# Nanobody mutations against a Lonsdalea britannica nuclear transport factor 2 family protein

Target sequence: MSQIVMNALQEIINNPEHNEERIAVYFSPDYQQQVDGKHLGYDEFVKHMGLLKTKTRRMTLSVLSIVAEGETVFTHHEVKVEKGEGRDSLFEVLAHYRLSSDKIVSCQELTRMIYGENSDRNLGSRS

Starting nanobody, numbered sequentially rather than by an antibody scheme: DVQLVESGGGLVQPGGSLRLSCAASESISSLSLVAWYRQGPGEQRELVAVIFKDGSTYYADSVKGRFTISRDNAKNMVYLLMSNLRPEDTAVYYCNRNDGAPWGQGTQVTVSS

Modelled complex:
């Protein structure tokens, strides 16, 4: 279960290209996300990831810890967001994933900006 | 393989208007998004506007309220209507799918000083 989450995070963060078919490999069409109390369904999540990748020059994933039991996975990871010209942001994420049939069906996250511009505070909360 | 070709650039006075076209060689109805970017002299390429396949849009703050992105699936076209142009809008404009497709030649927009 943890490898599915690791591969999903690599696809949505490290891959600079937006590919809906690859997202569908890891995420259920019934996917639901909550980030700091805000809710996104599957279509909203996919659109958000496409926009985020289009707005940023590069995102980089660093996984600090990952644990799994059954169909539950928790991650502690960081996302560095580069917008060019030295305008970088770093976000710390605690995430709770649930899986079903080898796909991610839900995620609940807490996100904190470690550094960055004030305009970026909501960038990582959608994840 | 869907190719995107930019056109419609030119020289325009400040406050003027211009419509850029992004012509696709095949259907665009299934593309996740089409985006317009621009690159000024000595600058990095920056996002201008995005249109998603559901018709929703996004605009960079610098162009919001002045530029309009639209699509015509029947003609396989994406447009960028630019109004109230300023000298800082001078750039080569590109359209791209952000899915790994190569960049086109772009179209030059020059807002005269």
């Amino acid at each position: 279960m943890s490898q599915i989450v690791m591969n999903a995070l690599q696809e949505i963060i490290n891959n600079p290209e937006h590919n809906e078919e690859r997202i569908a490999v890891y995420f259920s069409p019934d996917y639901q996300q909550q980030v700091d109390g805000k809710h996104l369904g599957y279509d909203e999540f996919v659109k958000h990831m496409g926009l985020l990748k289009t707005k940023t020059r590069r995102m980089t994933l660093s996984v600090l810890s990952i644990v799994a039991e059954g169909e539950t996975v928790f991650t502690h990871h960081e996302v560095k967001v580069e917008k060019g010209e030295g305008r970088d942001s770093l976000f710390e994420v605690l995430a709770h994933y649930r899986l079903s049939s080898d796909k991610i069906v839900s995620c609940q996250e807490l996100t904190r900006m470690i550094y960055g511009e004030n305009s970026d505070r909501n960038l990582g909360s959608r994840s | 393989d869907v190719q995107l070709v930019e056109s419609g650039g030119g020289l325009v006075q400040p406050g003027g208007s211009l419509r850029l076209s992004c012509a696709a060689s095949e259907s665009i109805s299934s593309l996740s998004l089409v985006a317009w970017y621009r690159q000024g002299p000595g600058e990095q390429r920056e996002l201008v506007a995005v249109i998603f396949k559901d018709g929703s849009t996004y605009y960079a703050d610098s162009v919001k309220g002045r530029f309009t992105i639209s699509r015509d699936n029947a003609k396989n076209m994406v447009y960028l209507l630019m109004s109230n142009l300023r000298p800082e809008d001078t750039a080569v404009y590109y359209c791209n799918r952000n899915d790994g497709a190569p960049w086109g030649q772009g179209t030059q927009v020059t807002v005269s000083s």

All structures and outcomes here come from computer prediction, and none from a binding experiment.

## Candidate 1: S32T

If you make S32T in this binder, predicted binding drops sharply. S32, in CDR1, hydrogen-bonds to the target's H18 and E20 and rests against E20. Threonine keeps the hydroxyl, but its extra methyl may disturb that geometry. The variant has no reliable docked structure in which to check this, and the starting sequence remains the working design.

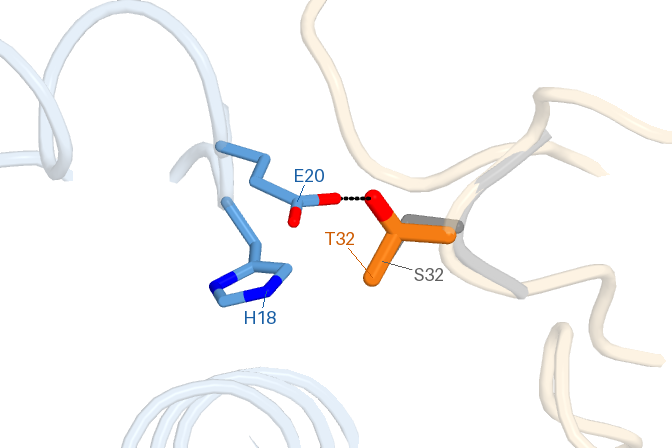
S32T near target H18 and E20, with the old side chain gray, the new one orange and target residues blue. The close-ups each come from a single predicted structure, whose polar contacts are dashed; the description keeps to bonds found in a majority of the models.

## Candidate 2: L33Y/D99S

L33Y/D99S probably leaves the binder holding the target far less tightly, going by the prediction. L33 in CDR1 lies against target G50, while D99 in CDR3 only grazes target E17 and H18. Tyrosine may be too bulky for that close approach to a glycine, but no dependable complex emerges, and neither mutation can be blamed alone.

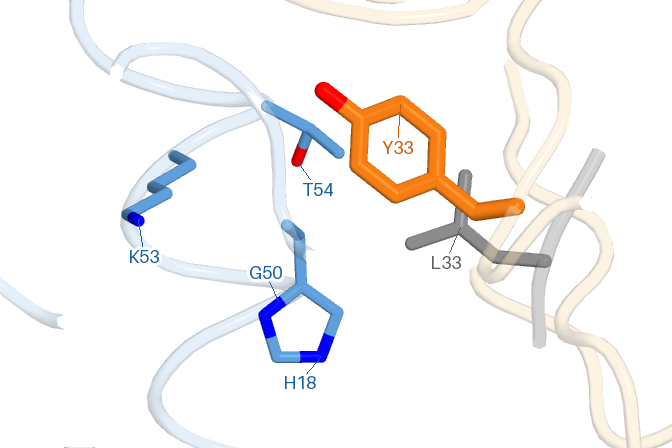
L33Y with target H18, G50, K53 and T54.

## Candidate 3: S32H

Predicted binding by the S32H variant trails that of the working design by a wide margin. An imidazole ring replaces the small hydroxyl that bonds to target H18 and E20. Histidine can hydrogen-bond too, but with a different reach, and in this sequence it yields no convincing binding arrangement.

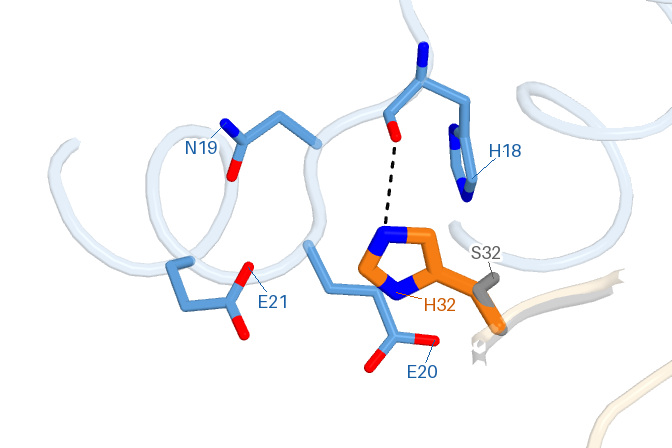
S32H with target H18, N19, E20 and E21.

## Candidate 4: S32N

The change is S32N, and the modelled hold on the target is much looser. Asparagine offers both a donor and an acceptor, yet the binder cannot be placed with confidence. Being polar is apparently not enough to stand in for serine beside target H18 and E20.

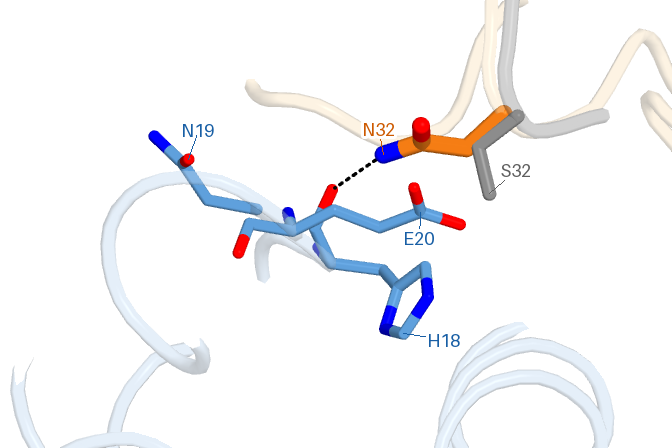
S32N with target H18, N19 and E20.

## Candidate 5: S32R

Predicted affinity for the S32R variant goes down steeply. Arginine could in principle pair with target E20, but it is far longer than the serine that bonds there, and no trustworthy complex forms. The working design is still the starting sequence.

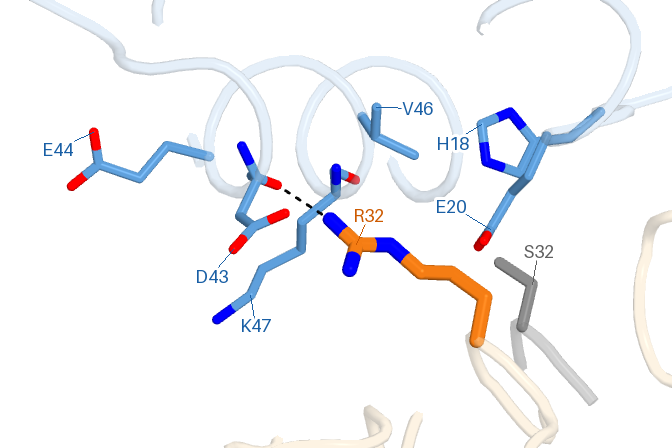
S32R with target H18, E20, D43, E44, V46 and K47.

## Candidate 6: D99L

Binding-wise, the D99L variant is predicted to be improved. The aspartate hardly reached target E17 and H18, whereas leucine settles against target K55, T56 and R57. A plausible reading is that it covers the nonpolar parts of those residues while removing a negative charge from the vicinity of E17.

The rest of the interface adjusts. Binder S32 now bonds to the backbone of target H18 and E20 instead of their side chains and packs against H18, while binder F52 loses touch with target L51. D99L joins the working design.

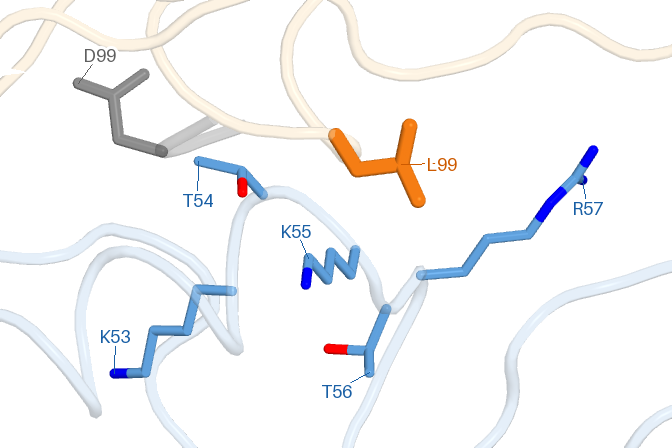
D99L with target K53 through R57, the old binder superimposed on the new pose.

## Candidate 7: S56D

If you add S56D, expected binding goes down. S56 in CDR2 hydrogen-bonds to target K47, and aspartate turns this into a salt bridge with some packing. However, CDR1 loses the bond from S32 to the target's E20 backbone and the contact between L33 and target H18. Those losses may outweigh an exposed charge pair, so S56 stays.

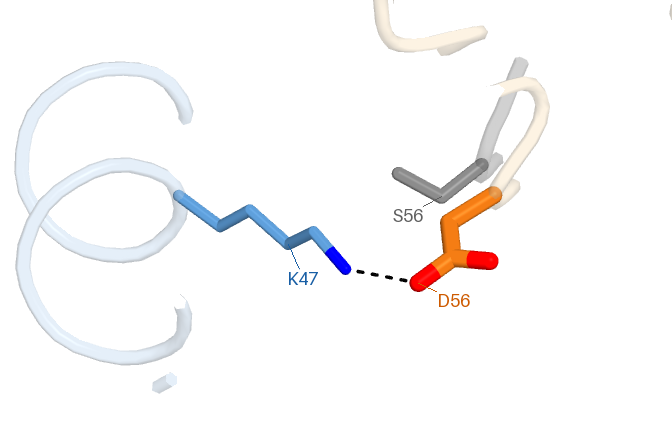
S56D with target K47.

## Candidate 8: R97K

R97K probably leaves the binder much more weakly bound, according to the prediction. In the working design, R97 of CDR3 forms a salt bridge with target E17. Lysine keeps the charge but gives no credible docking, which suggests that arginine's reach or its broad, multi-donor guanidinium group matters.

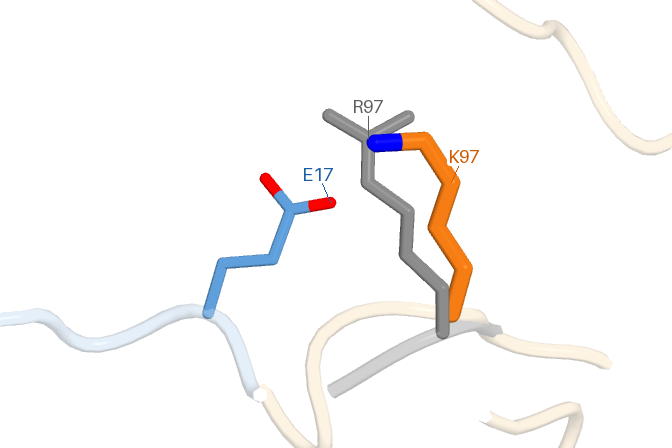
R97K with target E17, the variant overlaid on the earlier design's pose.

## Candidate 9: F52N

Computed binding by the F52N variant falls well short of the working design's. F52 in CDR2 leans on target K47, where an aromatic face can cover the lysine's hydrocarbon stem. The smaller, polar asparagine presumably cannot supply that surface, and the binder's placement becomes uncertain.

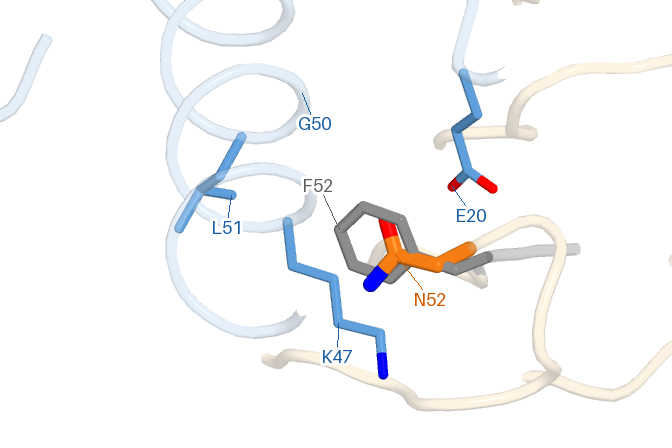
F52N with target E20, K47, G50 and L51, the variant overlaid on the earlier design's pose.

## Candidate 10: S32H/K53R

With S32H/K53R, the predicted hold on the target is tighter. Like the serine, H32 touches target H18 and E20 and bonds to the E20 backbone. It gives up the bond to the H18 backbone, but adds packing on N19 and a hydrogen bond to E21. In CDR2, binder K53 has by now swapped its original partner, target E20, for E21, and R53 keeps that salt bridge. Binder F52 also gains contact with target G50.

S32H alone did badly in the starting sequence, so its effect seems to depend on D99L, K53R or both. The gain cannot be split between the two new mutations, and both enter the working design.

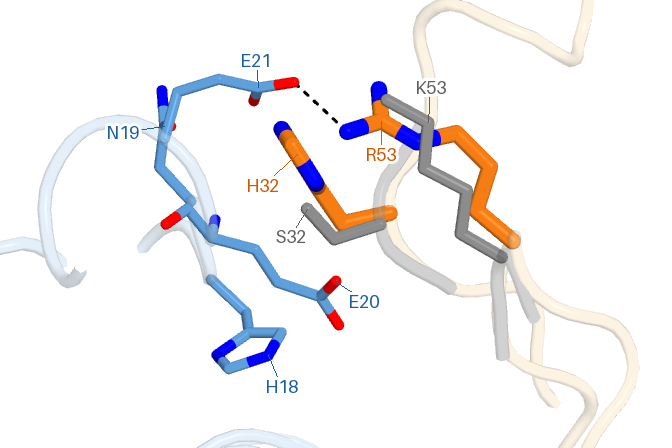
S32H/K53R with target H18, N19, E20 and E21.

## Candidate 11: R53S/N98D

Predicted affinity for the R53S/N98D variant plunges, and no reliable complex is found. Serine cannot keep binder R53's salt bridge to target E21. N98 in CDR3, which bonded to target H18 and T54 at the start, now only brushes the target's P16, E17 and K53, so aspartate would put a negative charge near E17. Either mutation could be responsible.

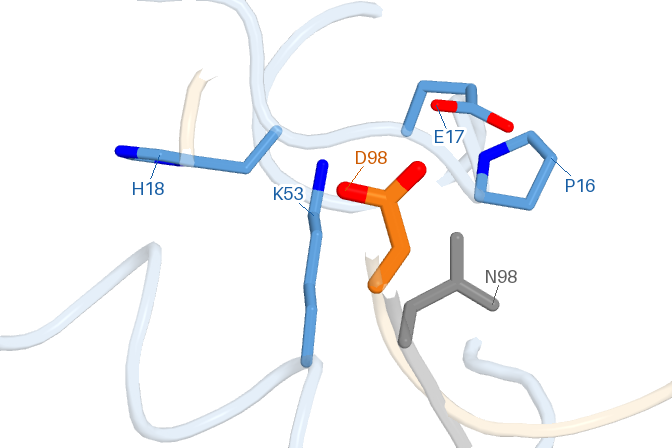
N98D with target P16, E17, H18 and K53, the variant overlaid on the earlier design's pose.

## Candidate 12: R53L

The R53L variant's binding is predicted to be severely impaired. Leucine offers nonpolar bulk but no charge to pair with target E21, and the binder no longer docks convincingly. As a single mutation, this is more direct evidence that position 53 needs its positive charge.

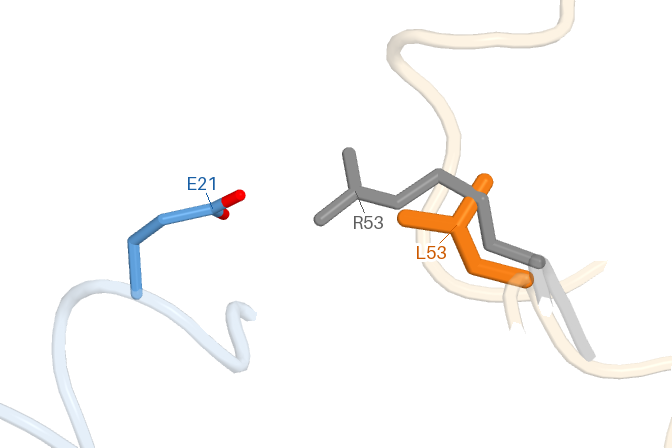
R53L with target E21, the variant overlaid on the earlier design's pose.

## Candidate 13: H32Q/L33R

If you make H32Q/L33R, modelled binding goes down dramatically. Glutamine removes the ring that lies along target H18, N19 and E20, while arginine brings a charge to where L33 packs against target H18, G50 and T54. Both could plausibly hurt, but they are not tested separately, and the variant's position on the target is unresolved.

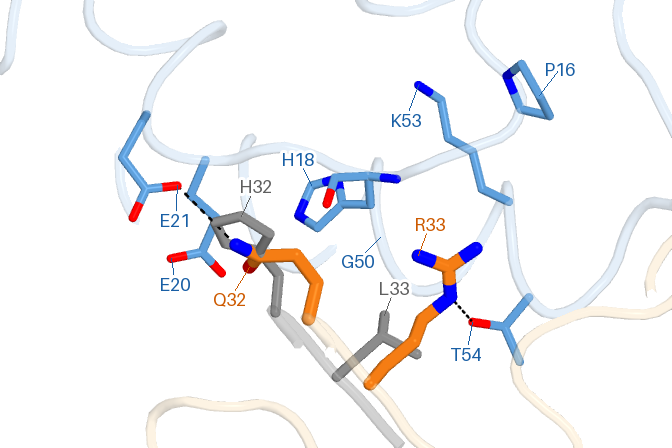
H32Q/L33R with target P16, H18, E20, E21, G50, K53 and T54.

## Candidate 14: G100N

G100N probably leaves the binder gripping the target more tightly, as modelled. G100 in CDR3 has no side chain and scarcely meets target R57. Asparagine packs against R57 and hydrogen-bonds to its backbone, likely reinforcing the patch that binder L99 already covers. Although binder L33 loses its contact with target H18, G100N is carried into the working design.

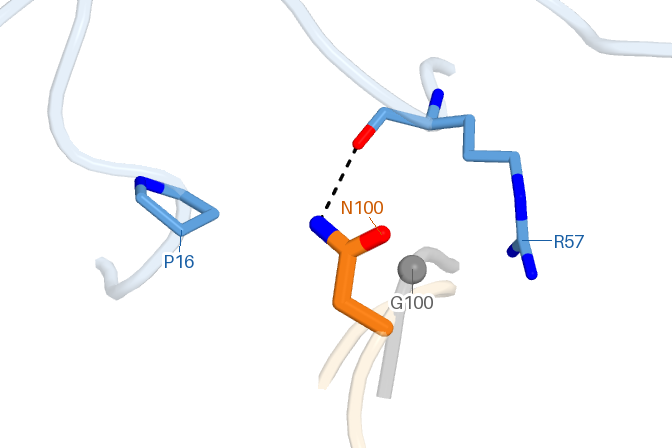
G100N with target P16 and R57.

## Candidate 15: F52I

Expected binding by the F52I variant lags far behind that of the working design. F52 now covers target K47 and G50. Isoleucine is hydrophobic too, yet it produces no dependable complex. Together with F52N, this suggests that the site needs the ring's size and flat shape.

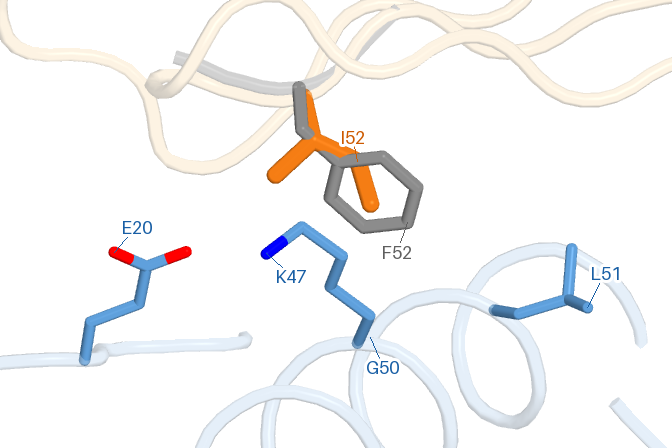
F52I with target E20, K47, G50 and L51, the variant overlaid on the earlier design's pose.

## Candidate 16: Y58D

After Y58D, the computed hold on the target is far looser. Y58 in CDR2 packs against target L51 and K55 and hydrogen-bonds to K55. Aspartate retains only the L51 contact and makes no salt bridge with the lysine. It is probably too short to replace either the ring or its hydroxyl.

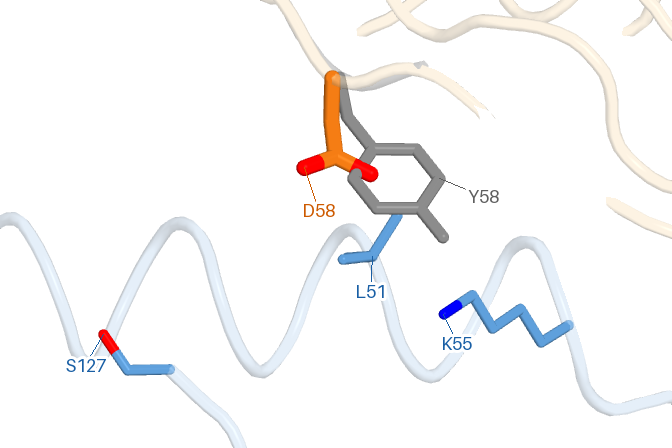
Y58D with target L51, K55 and S127.

## Candidate 17: V50T/N98S

Predicted affinity for the V50T/N98S variant goes down. V50 in CDR2 packs against target T54, while the more polar threonine contacts L51 instead. S98, like the asparagine, stays at the fringe, just grazing the target's K53. Binder L99 picks up T54, but Y58 loses both its packing and its hydrogen bond with target K55. That loss may explain the decline, though it cannot be traced to one mutation. The working design is unchanged.

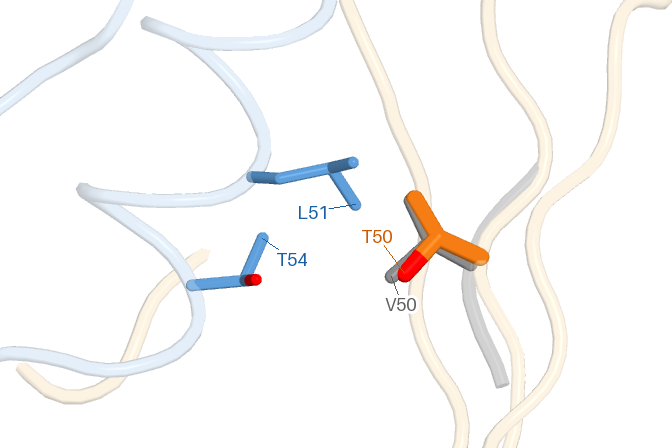
V50T with target L51 and T54.

## Candidate 18: Y58S/N98V

For Y58S/N98V, binding is predicted to be heavily impaired. The nanobody docks differently: S58 meets target L110 rather than L51 and K55, and V98 sits loosely near target S65, away from P16 and E17. Losing the tyrosine as an anchor would fit the Y58D result, but N98V may contribute too.

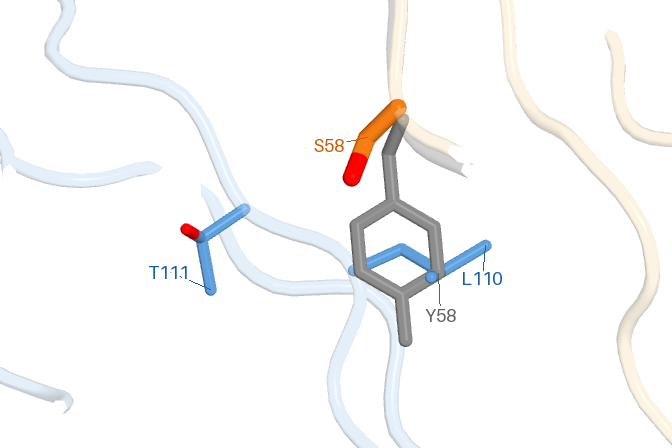
Y58S with target L110 and T111, the old binder superimposed on the new pose.

## The resulting design

The best design overall is candidate 14, which carries S32H/K53R/D99L/G100N. Its interface is modelled with confidence, and its predicted binding is far better than that of the starting nanobody.

Final sequence: DVQLVESGGGLVQPGGSLRLSCAASESISSLHLVAWYRQGPGEQRELVAVIFRDGSTYYADSVKGRFTISRDNAKNMVYLLMSNLRPEDTAVYYCNRNLNAPWGQGTQVTVSS

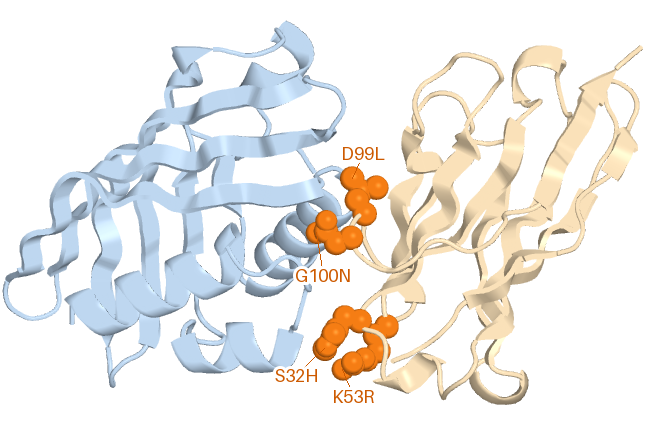
The whole final complex, with the target pale blue, the binder pale orange and side chains that differ from the start as orange spheres.

## What this target wants from a binder

Around the target's acidic E17 and E21, the predictions favor positive partners: binder R97 for E17, where even lysine falls short, and R53 for E21. Histidine at binder position 32 suits target H18 through E21, but is favored only in the company of D99L and K53R. In the starting sequence, serine beats every replacement tried.

Along the target helix from K47 to K55, the predictions favor aromatic and nonpolar cover. Binder F52 lies over K47 and G50, and Y58 over L51 and K55. L33, V50 and the framework residues Y37 and L47 gather around target T54, while binder D54 forms a salt bridge with K47. At target T56 and R57, the preferred pair is a hydrophobic L99 and an N100 that can bond to the R57 backbone.

The predictions argue against removing the rings at binder positions 52 and 58, neutralizing position 53, or placing aspartate at 56 or 58 just because a target lysine is nearby. Replacements at 33, 50 and 98 appear only in unfavorable pairs, so their individual tolerance remains unknown.